A binder for the Rap1a immunity protein domain-containing protein from Rhodobacterales has to handle two kinds of chemistry at once. The site mixes valine, alanine, leucine and proline with charged side chains, so the problem is to cover nonpolar surface without stranding a charge away from water or a partner.

The target sequence: MPRVNLALFMALIWPHTSFGAESPDFPVVHGRRPVVAEPFLRTGDAVALCLRRERQSQDYCNGLVRGYADYVVIRKKACIPATVTPQELVAVFAGPHVVVSTGYIDDLPAFETAVEMFISHFPCD

The starting design, a 72-residue minibinder: MSSEPEVRRLAEEAIRLFSRDYGVPEEKYRRGVEHLLRRVRGAGVDPADALESAIELVKTMKENSDYLFGPQ

Here is the predicted structure of the unmutated complex.
């Protein structure tokens, strides 16, 4: 099951993503209280943090990416070798978005982006 | 704050590096780099520092592209 969805998702997001399209007018509906969780850290904001050179931002980025990696390893969604460095984890998370950045990816939860990148780069098979 | 000529030089270096291996037209990388620069400037990040970091990340990613445990 997950293998089929991952392949379709990767094909739709990576290299086939179109630029320039914006969703014009679909705000959060304010007339009814939405049944939605608190705001999540978005991929674009996480990537911007990882690109800051200051120590505090780098420490935050490393901690963020480490937590995402721990989740996928503990839940056996990905098989990350012990020799993979924190820099390599950050590169797997942030590097593709730097290469081909789109507005749609920037608005996705950073957690979901990280899970997909780590599963793709470190499959358990 | 970095000068615009330095930012332009780093942006061109980034575009050349990014486009070499992905089979995506260079123009898409230019738009991606322009989008990245707008985002980092909006966040108060020095554009040259961000480009240097991005170049380092992509080099690390490419050096480890064969790090996958197997095909798939």
């Amino acid at each position: 099951m997950p293998r089929v969805n991952l392949a379709l998702f990767m094909a739709l997001i990576w290299p086939h993503t179109s630029f320039g399209a914006e969703s014009p007018d679909f705000p959060v509906v304010h007339g009814r209280r939405p049944v939605v969780a608190e705001p999540f850290l978005r991929t674009g904001d996480a990537v911007a943090l990882c690109l800051r050179r200051e120590r505090q931002s780098q420490d935050y980025c490393n901690g963020l990416v480490r937590g995402y990696a721990d989740y996928v390893v503990i839940r056996k969604k990905a098989c990350i070798p012990a020799t993979v460095t924190p820099q390599e984890l950050v590169a797997v998370f942030a590097g593709p978005h730097v290469v081909v950045s789109t507005g749609y990816i920037d608005d996705l939860p950073a957690f979901e982006t990280a899970v997909e990148m780590f599963i793709s780069h470190f499959p358990c098979d | 704050m970095s000068s615009e000529p330095e930012v332009r030089r780093l942006a061109e270096e980034a575009i050349r590096l990014f486009s070499r291996d992905y089979g995506v037209p260079e123009e898409k990388y230019r738009r991606g780099v322009e989008h990245l620069l707008r985002r980092v400037r909006g966040a108060g990040v020095d554009p040259a520092d961000a480009l240097e970091s991005a170049i380092e990340l992509v080099k690390t990613m490419k050096e480890n592209s064969d790090y996958l445990f197997g095909p798939q």

Every structure and effect described here was predicted by computation, and no binding measurement was involved.

In the starting model, the binder's third helix supplied most of the interface, with further contacts from helices 1 and 2 and a loop. Each variant was built on the baseline, meaning the best design up to that point.

The first variant, L57Q, ranked lower than the start. Binder L57 sat midway along helix 3, against target V90 and A91, and with glutamine there the complex could not be modelled reliably. Glutamine is close to leucine in size, but its amide needs hydrogen-bond partners that those side chains cannot offer, which may explain the loss.

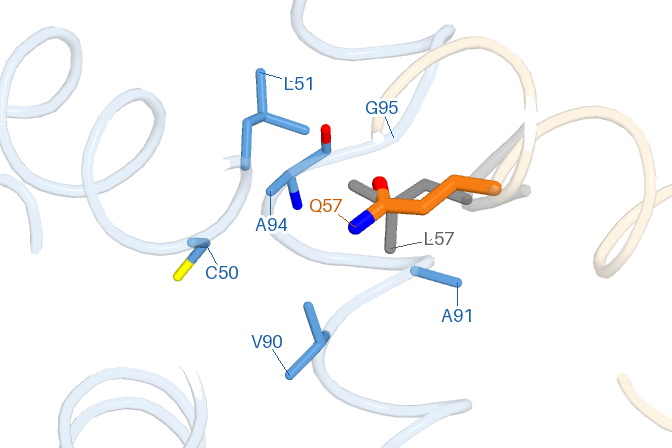
L57Q near target V90, A91 and A94, with the old side chain in gray, the new one in orange and target residues in blue. In every panel, a dashed line is a polar contact in that particular model; only those that persist from model to model count as bonds in the text.

R39Y+D49Q was predicted to bind worse. In the baseline, R39 on binder helix 2 lay against target G44 and formed a salt bridge with target D106, while binder D49 touched target R53. The variant had no dependable binding pose. Each substitution removed a charge near an opposite one, a plausible cost, although their shares could not be separated.

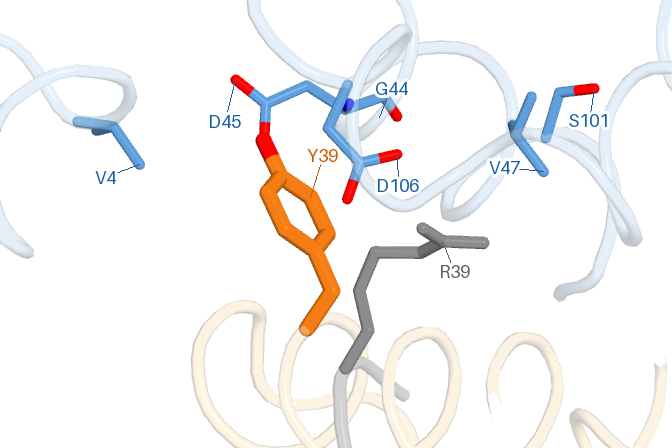
R39Y with target G44, D45 and D106.

G44E+S53Y came out behind in the prediction. The binder's loop residue G44 had only grazed target R52, but binder S53 nestled against target L51 and hydrogen-bonded to both its backbone and target R53. The new contacts were uncertain. A tyrosine keeps a hydroxyl, but probably holds it too far out to do the same job.

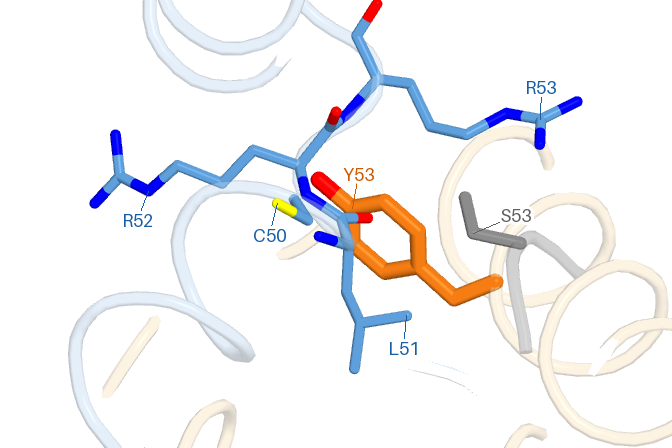
S53Y laid onto the baseline pose, beside target L51, R52 and R53.

With L57F, predicted affinity was lower. The leucine's contacts with target V90 and A91 gave way to a complex with no settled arrangement. Since both glutamine and phenylalanine fell short, this position seemed to need a particular shape as well as nonpolar character.

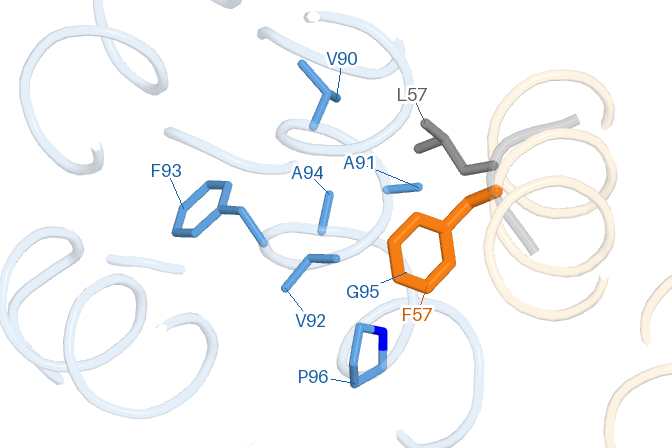
L57F overlaid on the baseline pose, with target V90, A91 and A94.

K28A ranked lower too. This lysine on binder helix 2 had no consistent contact with the target, and the alanine variant could not be placed with confidence. The contacts did not explain the result.

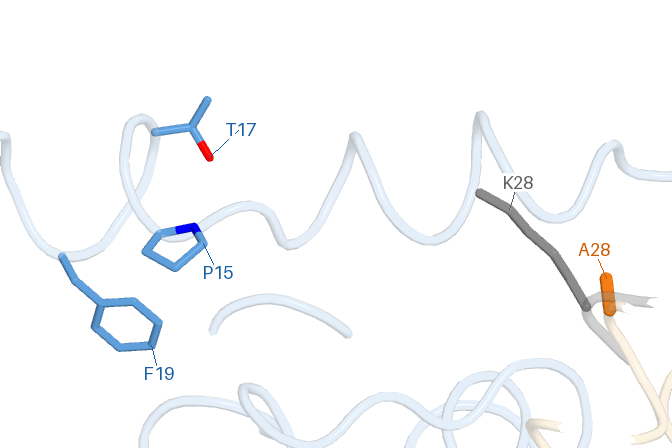
K28A with target P15, T17 and F19.

F18I+D49E ranked about level with the start, which remained the baseline. On binder helix 1, F18 had rested on target V98 and V99, whereas isoleucine met target P96. Binder E49 kept the aspartate's contact with target R53, added a hydrogen bond to its backbone and reached target R52. Either both substitutions mattered little or their effects cancelled.

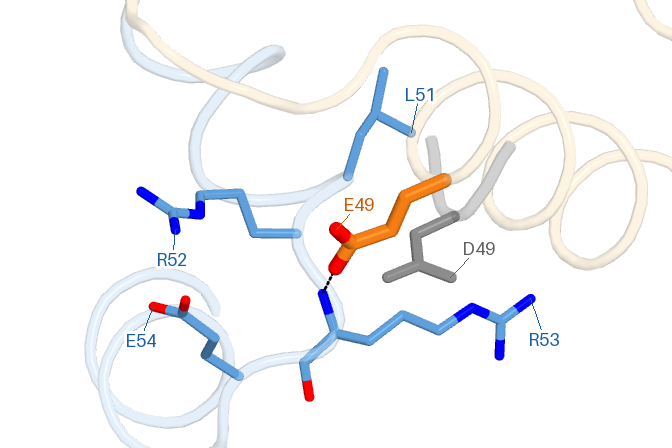
D49E beside target R52 and R53.

S53F was predicted to destabilize the complex. It removed the binder hydroxyl that had bonded to target R53 and the backbone of target L51, and no trustworthy pose emerged. Here position 53 changed alone, strengthening the inference that a small polar residue suited this close approach to the target's main chain.

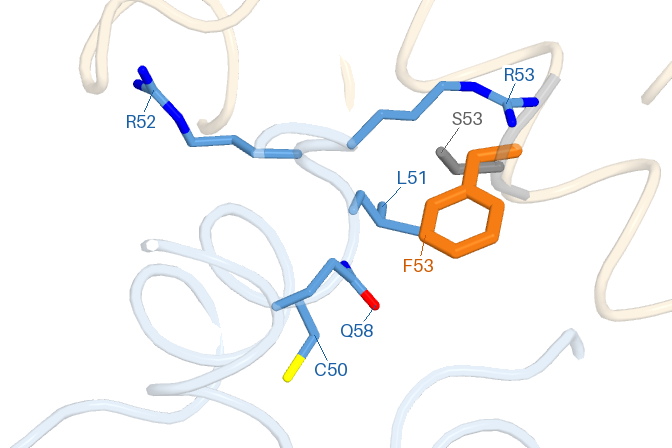
S53F with target C50, L51, R52 and R53.

For L36V+A54E, the prediction was weaker binding. L36 on binder helix 2 had touched target L51, and A54 on helix 3 had touched target V98. The variant's geometry was unresolved. Valine shortens a nonpolar reach and glutamate brings a charge toward a greasy surface, so either could have been responsible.

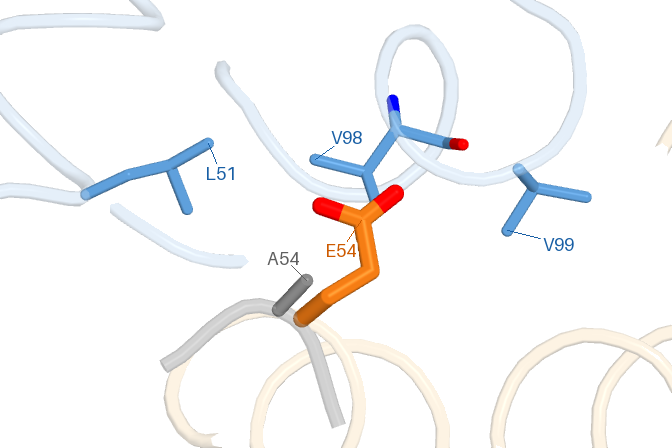
A54E placed on the baseline pose, near target L51, V98 and V99.

Y29A+A54F ranked far higher and became the baseline. Y29 on binder helix 2 had covered target V99 and V100. The alanine made no lasting contact, while F54 reached both valines and target P96 from helix 3. The binder also shifted: its F18 moved from target V98 to P96 and V100, and its L36 gained target V99. Binder Y22 lost its contact with target V99, and binder Y67 its hydrogen bond to target T83.

In effect, one aromatic ring took over the patch from another. Removing the tyrosine may have made room for the phenylalanine, but neither substitution was tested alone, so the gain belonged to the pair.

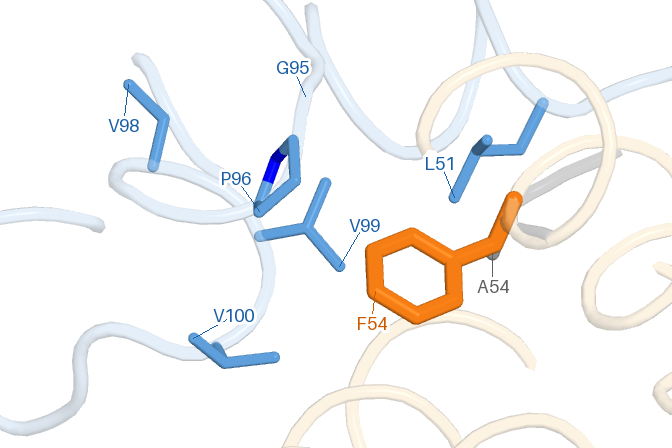
A54F with target L51, P96, V99 and V100.

Against this new baseline, E52D+F54K was predicted to bind far worse. Binder E52 had only brushed target R53, whereas F54 had covered target P96, V99 and V100. No reliable pose remained. The lysine was the likelier cause, since it replaced a broad nonpolar face with a charged chain. That echoed the variant carrying glutamate at 54, though both included a second substitution.

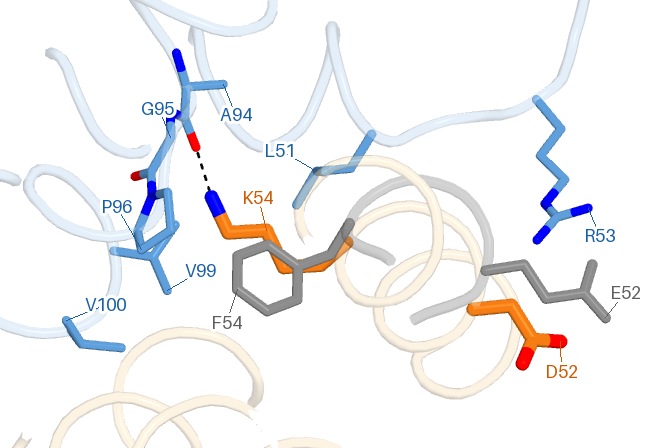
E52D+F54K with target R53, P96, V99 and V100.

F18Y+V45Q came out far behind in the prediction. Binder residue 18 still lay against target P96 and V100, and loop residue 45 still touched target R52, so the contacts offered no clear explanation. Both substitutions added polar groups, which can be costly to shield from water, but that remained a guess.

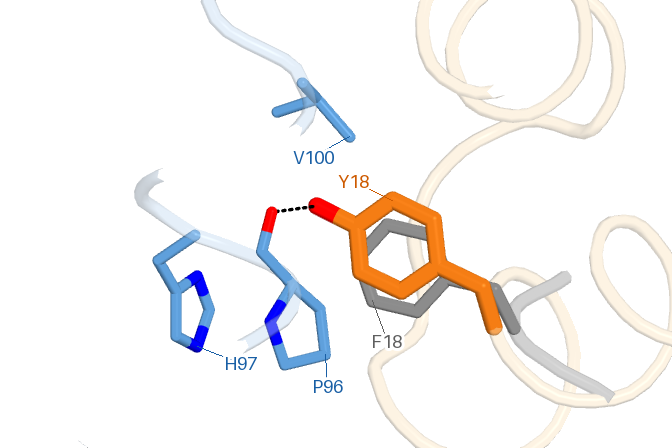
F18Y near target P96, H97 and V100.

Y22F lowered the predicted affinity. The tyrosine on binder helix 1 had no regular target partner in the baseline, and phenylalanine picked up target P96. Elsewhere, binder V40 gained target A48, binder Y67 moved its hydrogen bond from target E88 to T83, and binder R39 lost one to the backbone of target V99. The added nonpolar contacts apparently did not make up for the other changes.

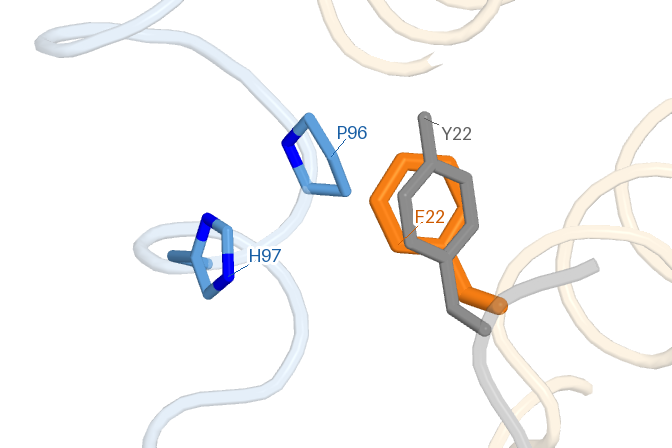
Y22F beside target P96 and H97.

A50M+S53W ranked far lower. Both binder positions faced target L51, with A50 making slight contact and S53 hydrogen-bonding to its backbone. The bulkier pair yielded no convincing pose. Tryptophan joined tyrosine and phenylalanine as rings at 53 in losing variants, consistent with crowding and a lost hydrogen bond, although methionine may have contributed.

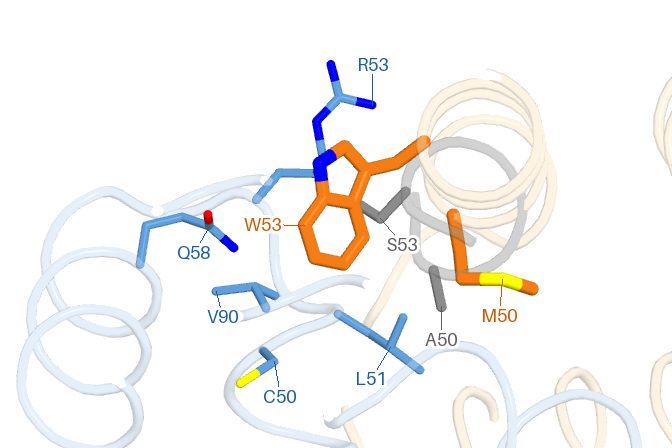
A50M+S53W with target C50, L51 and R53.

A50V+L57F was predicted to destabilize the complex greatly. In the baseline, binder L57 fitted against target V90, A91 and A94, and binder A50 skimmed target L51. Where the replacements would sit was unclear. Phenylalanine at 57 had already lost on its own, making it a reasonable suspect, while the effect of valine was not isolated.

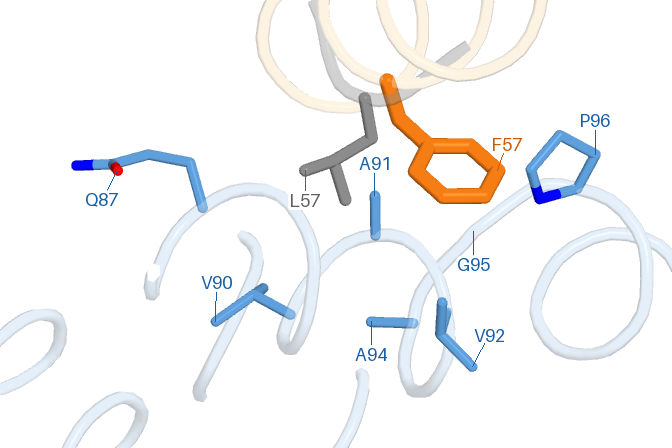
L57F superimposed on the baseline pose, among target V90, A91, A94 and P96.

N64L+Y67R was predicted to bind better, and both substitutions were carried forward. Near the end of binder helix 3, N64 and Y67 had each hydrogen-bonded to target E88, with the tyrosine also resting on target V84 and F122. Afterward, L64 lay against target E88 and F122, while R67 formed a salt bridge with E88 and a hydrogen bond to target T83. The pair plausibly divided the work better, giving the acid a charged partner and the aromatic ring a nonpolar one.

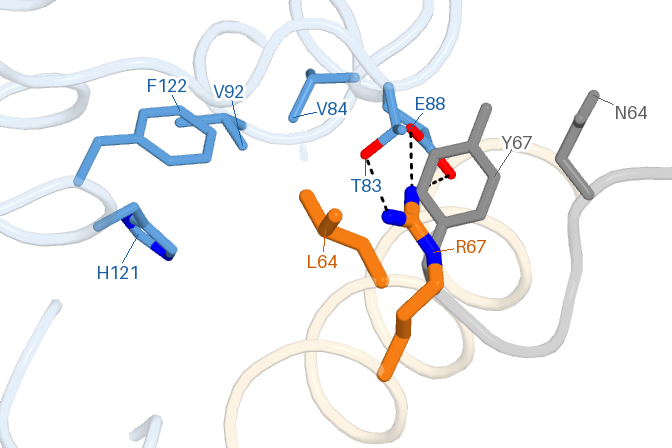
N64L+Y67R with target T83, V84, E88 and F122.

With G44W+D49W, predicted affinity was far lower than for the updated baseline. Binder W44 made hardly any contact with target R52, just like the glycine. Binder W49 went beyond the aspartate's contact with target R53, also touching R52 and hydrogen-bonding to the backbones of L51 and R52. However, binder S53 lost its hold on target L51 and R53, hydrogen bonds included. The tryptophans may have displaced interactions worth more than those they added.

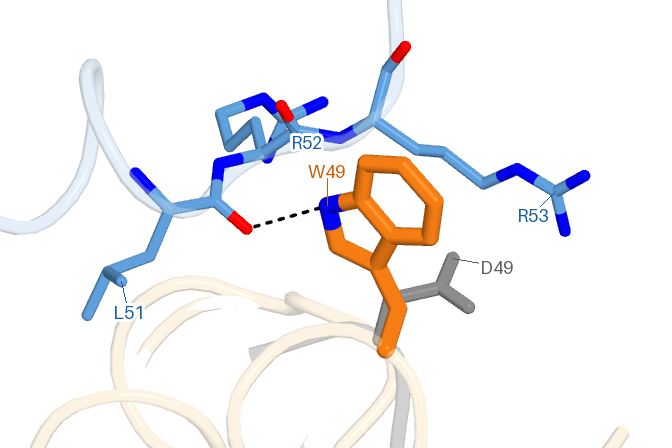
D49W beside target L51, R52 and R53.

F18I, this time alone, came out ahead in the prediction and was kept. Phenylalanine had touched target P96 and V100, and the smaller isoleucine retained only P96. Elsewhere, binder R39 gained a salt bridge with target D45 and binder F54 reached target L51, suggesting that the trimmed side chain let other residues settle more favorably. The earlier tie involving F18I had included D49E and preceded the shift in pose, and either difference could have mattered.

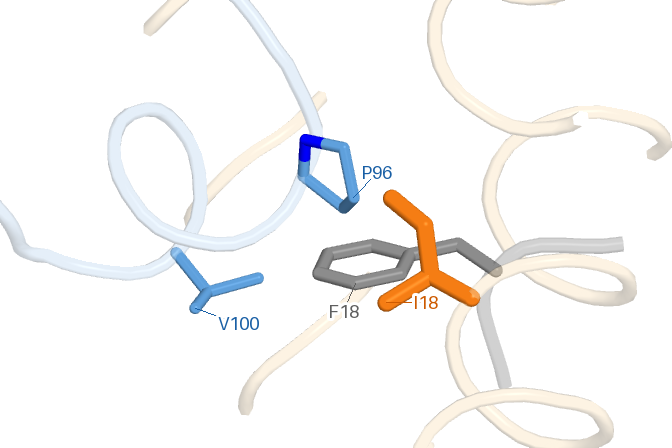
F18I with target P96 and V100.

The best design overall therefore carried F18I+Y29A+A54F+N64L+Y67R, and it was predicted to bind far better than the start, with a confidently modelled interface.

Its sequence: MSSEPEVRRLAEEAIRLISRDYGVPEEKARRGVEHLLRRVRGAGVDPADALESFIELVKTMKELSDRLFGPQ

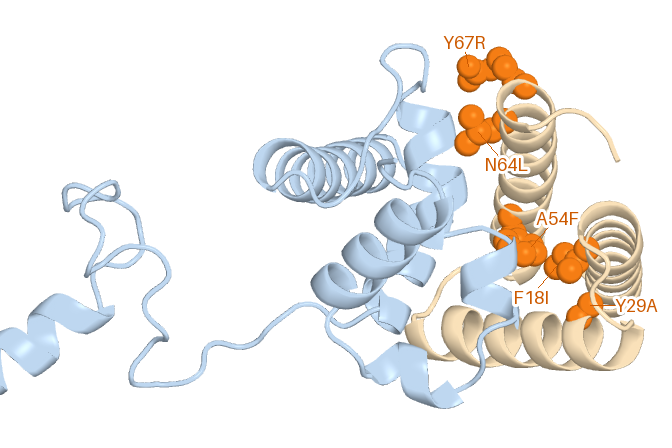
The whole final complex, with the target in pale blue, the binder in pale orange and side chains that differ from the start as orange spheres.

For this target, the predictions favored a nonpolar center built on binder helix 3. Phenylalanine at 54, introduced together with alanine at 29, covered target L51, G95, P96 and V99. Leucine at 57 fitted target V90, A91 and A94, and isoleucine at 18 met target P96. Binder T60 and M61 extended this surface, though neither was varied.

Around that center, the predictions favored matched polar chemistry: a small serine at binder position 53 for the backbone of target L51, arginine at 39 near target D45 and D106, and arginine at 67 for target E88, paired with leucine at 64 against target F122. They disfavored variants with aromatic bulk at binder position 53, a charge at 54, glutamine or phenylalanine at 57, or tryptophans at both 44 and 49. They also favored keeping binder Y22 and K28, whose replacements ranked lower even when neither residue had a steady contact with the target.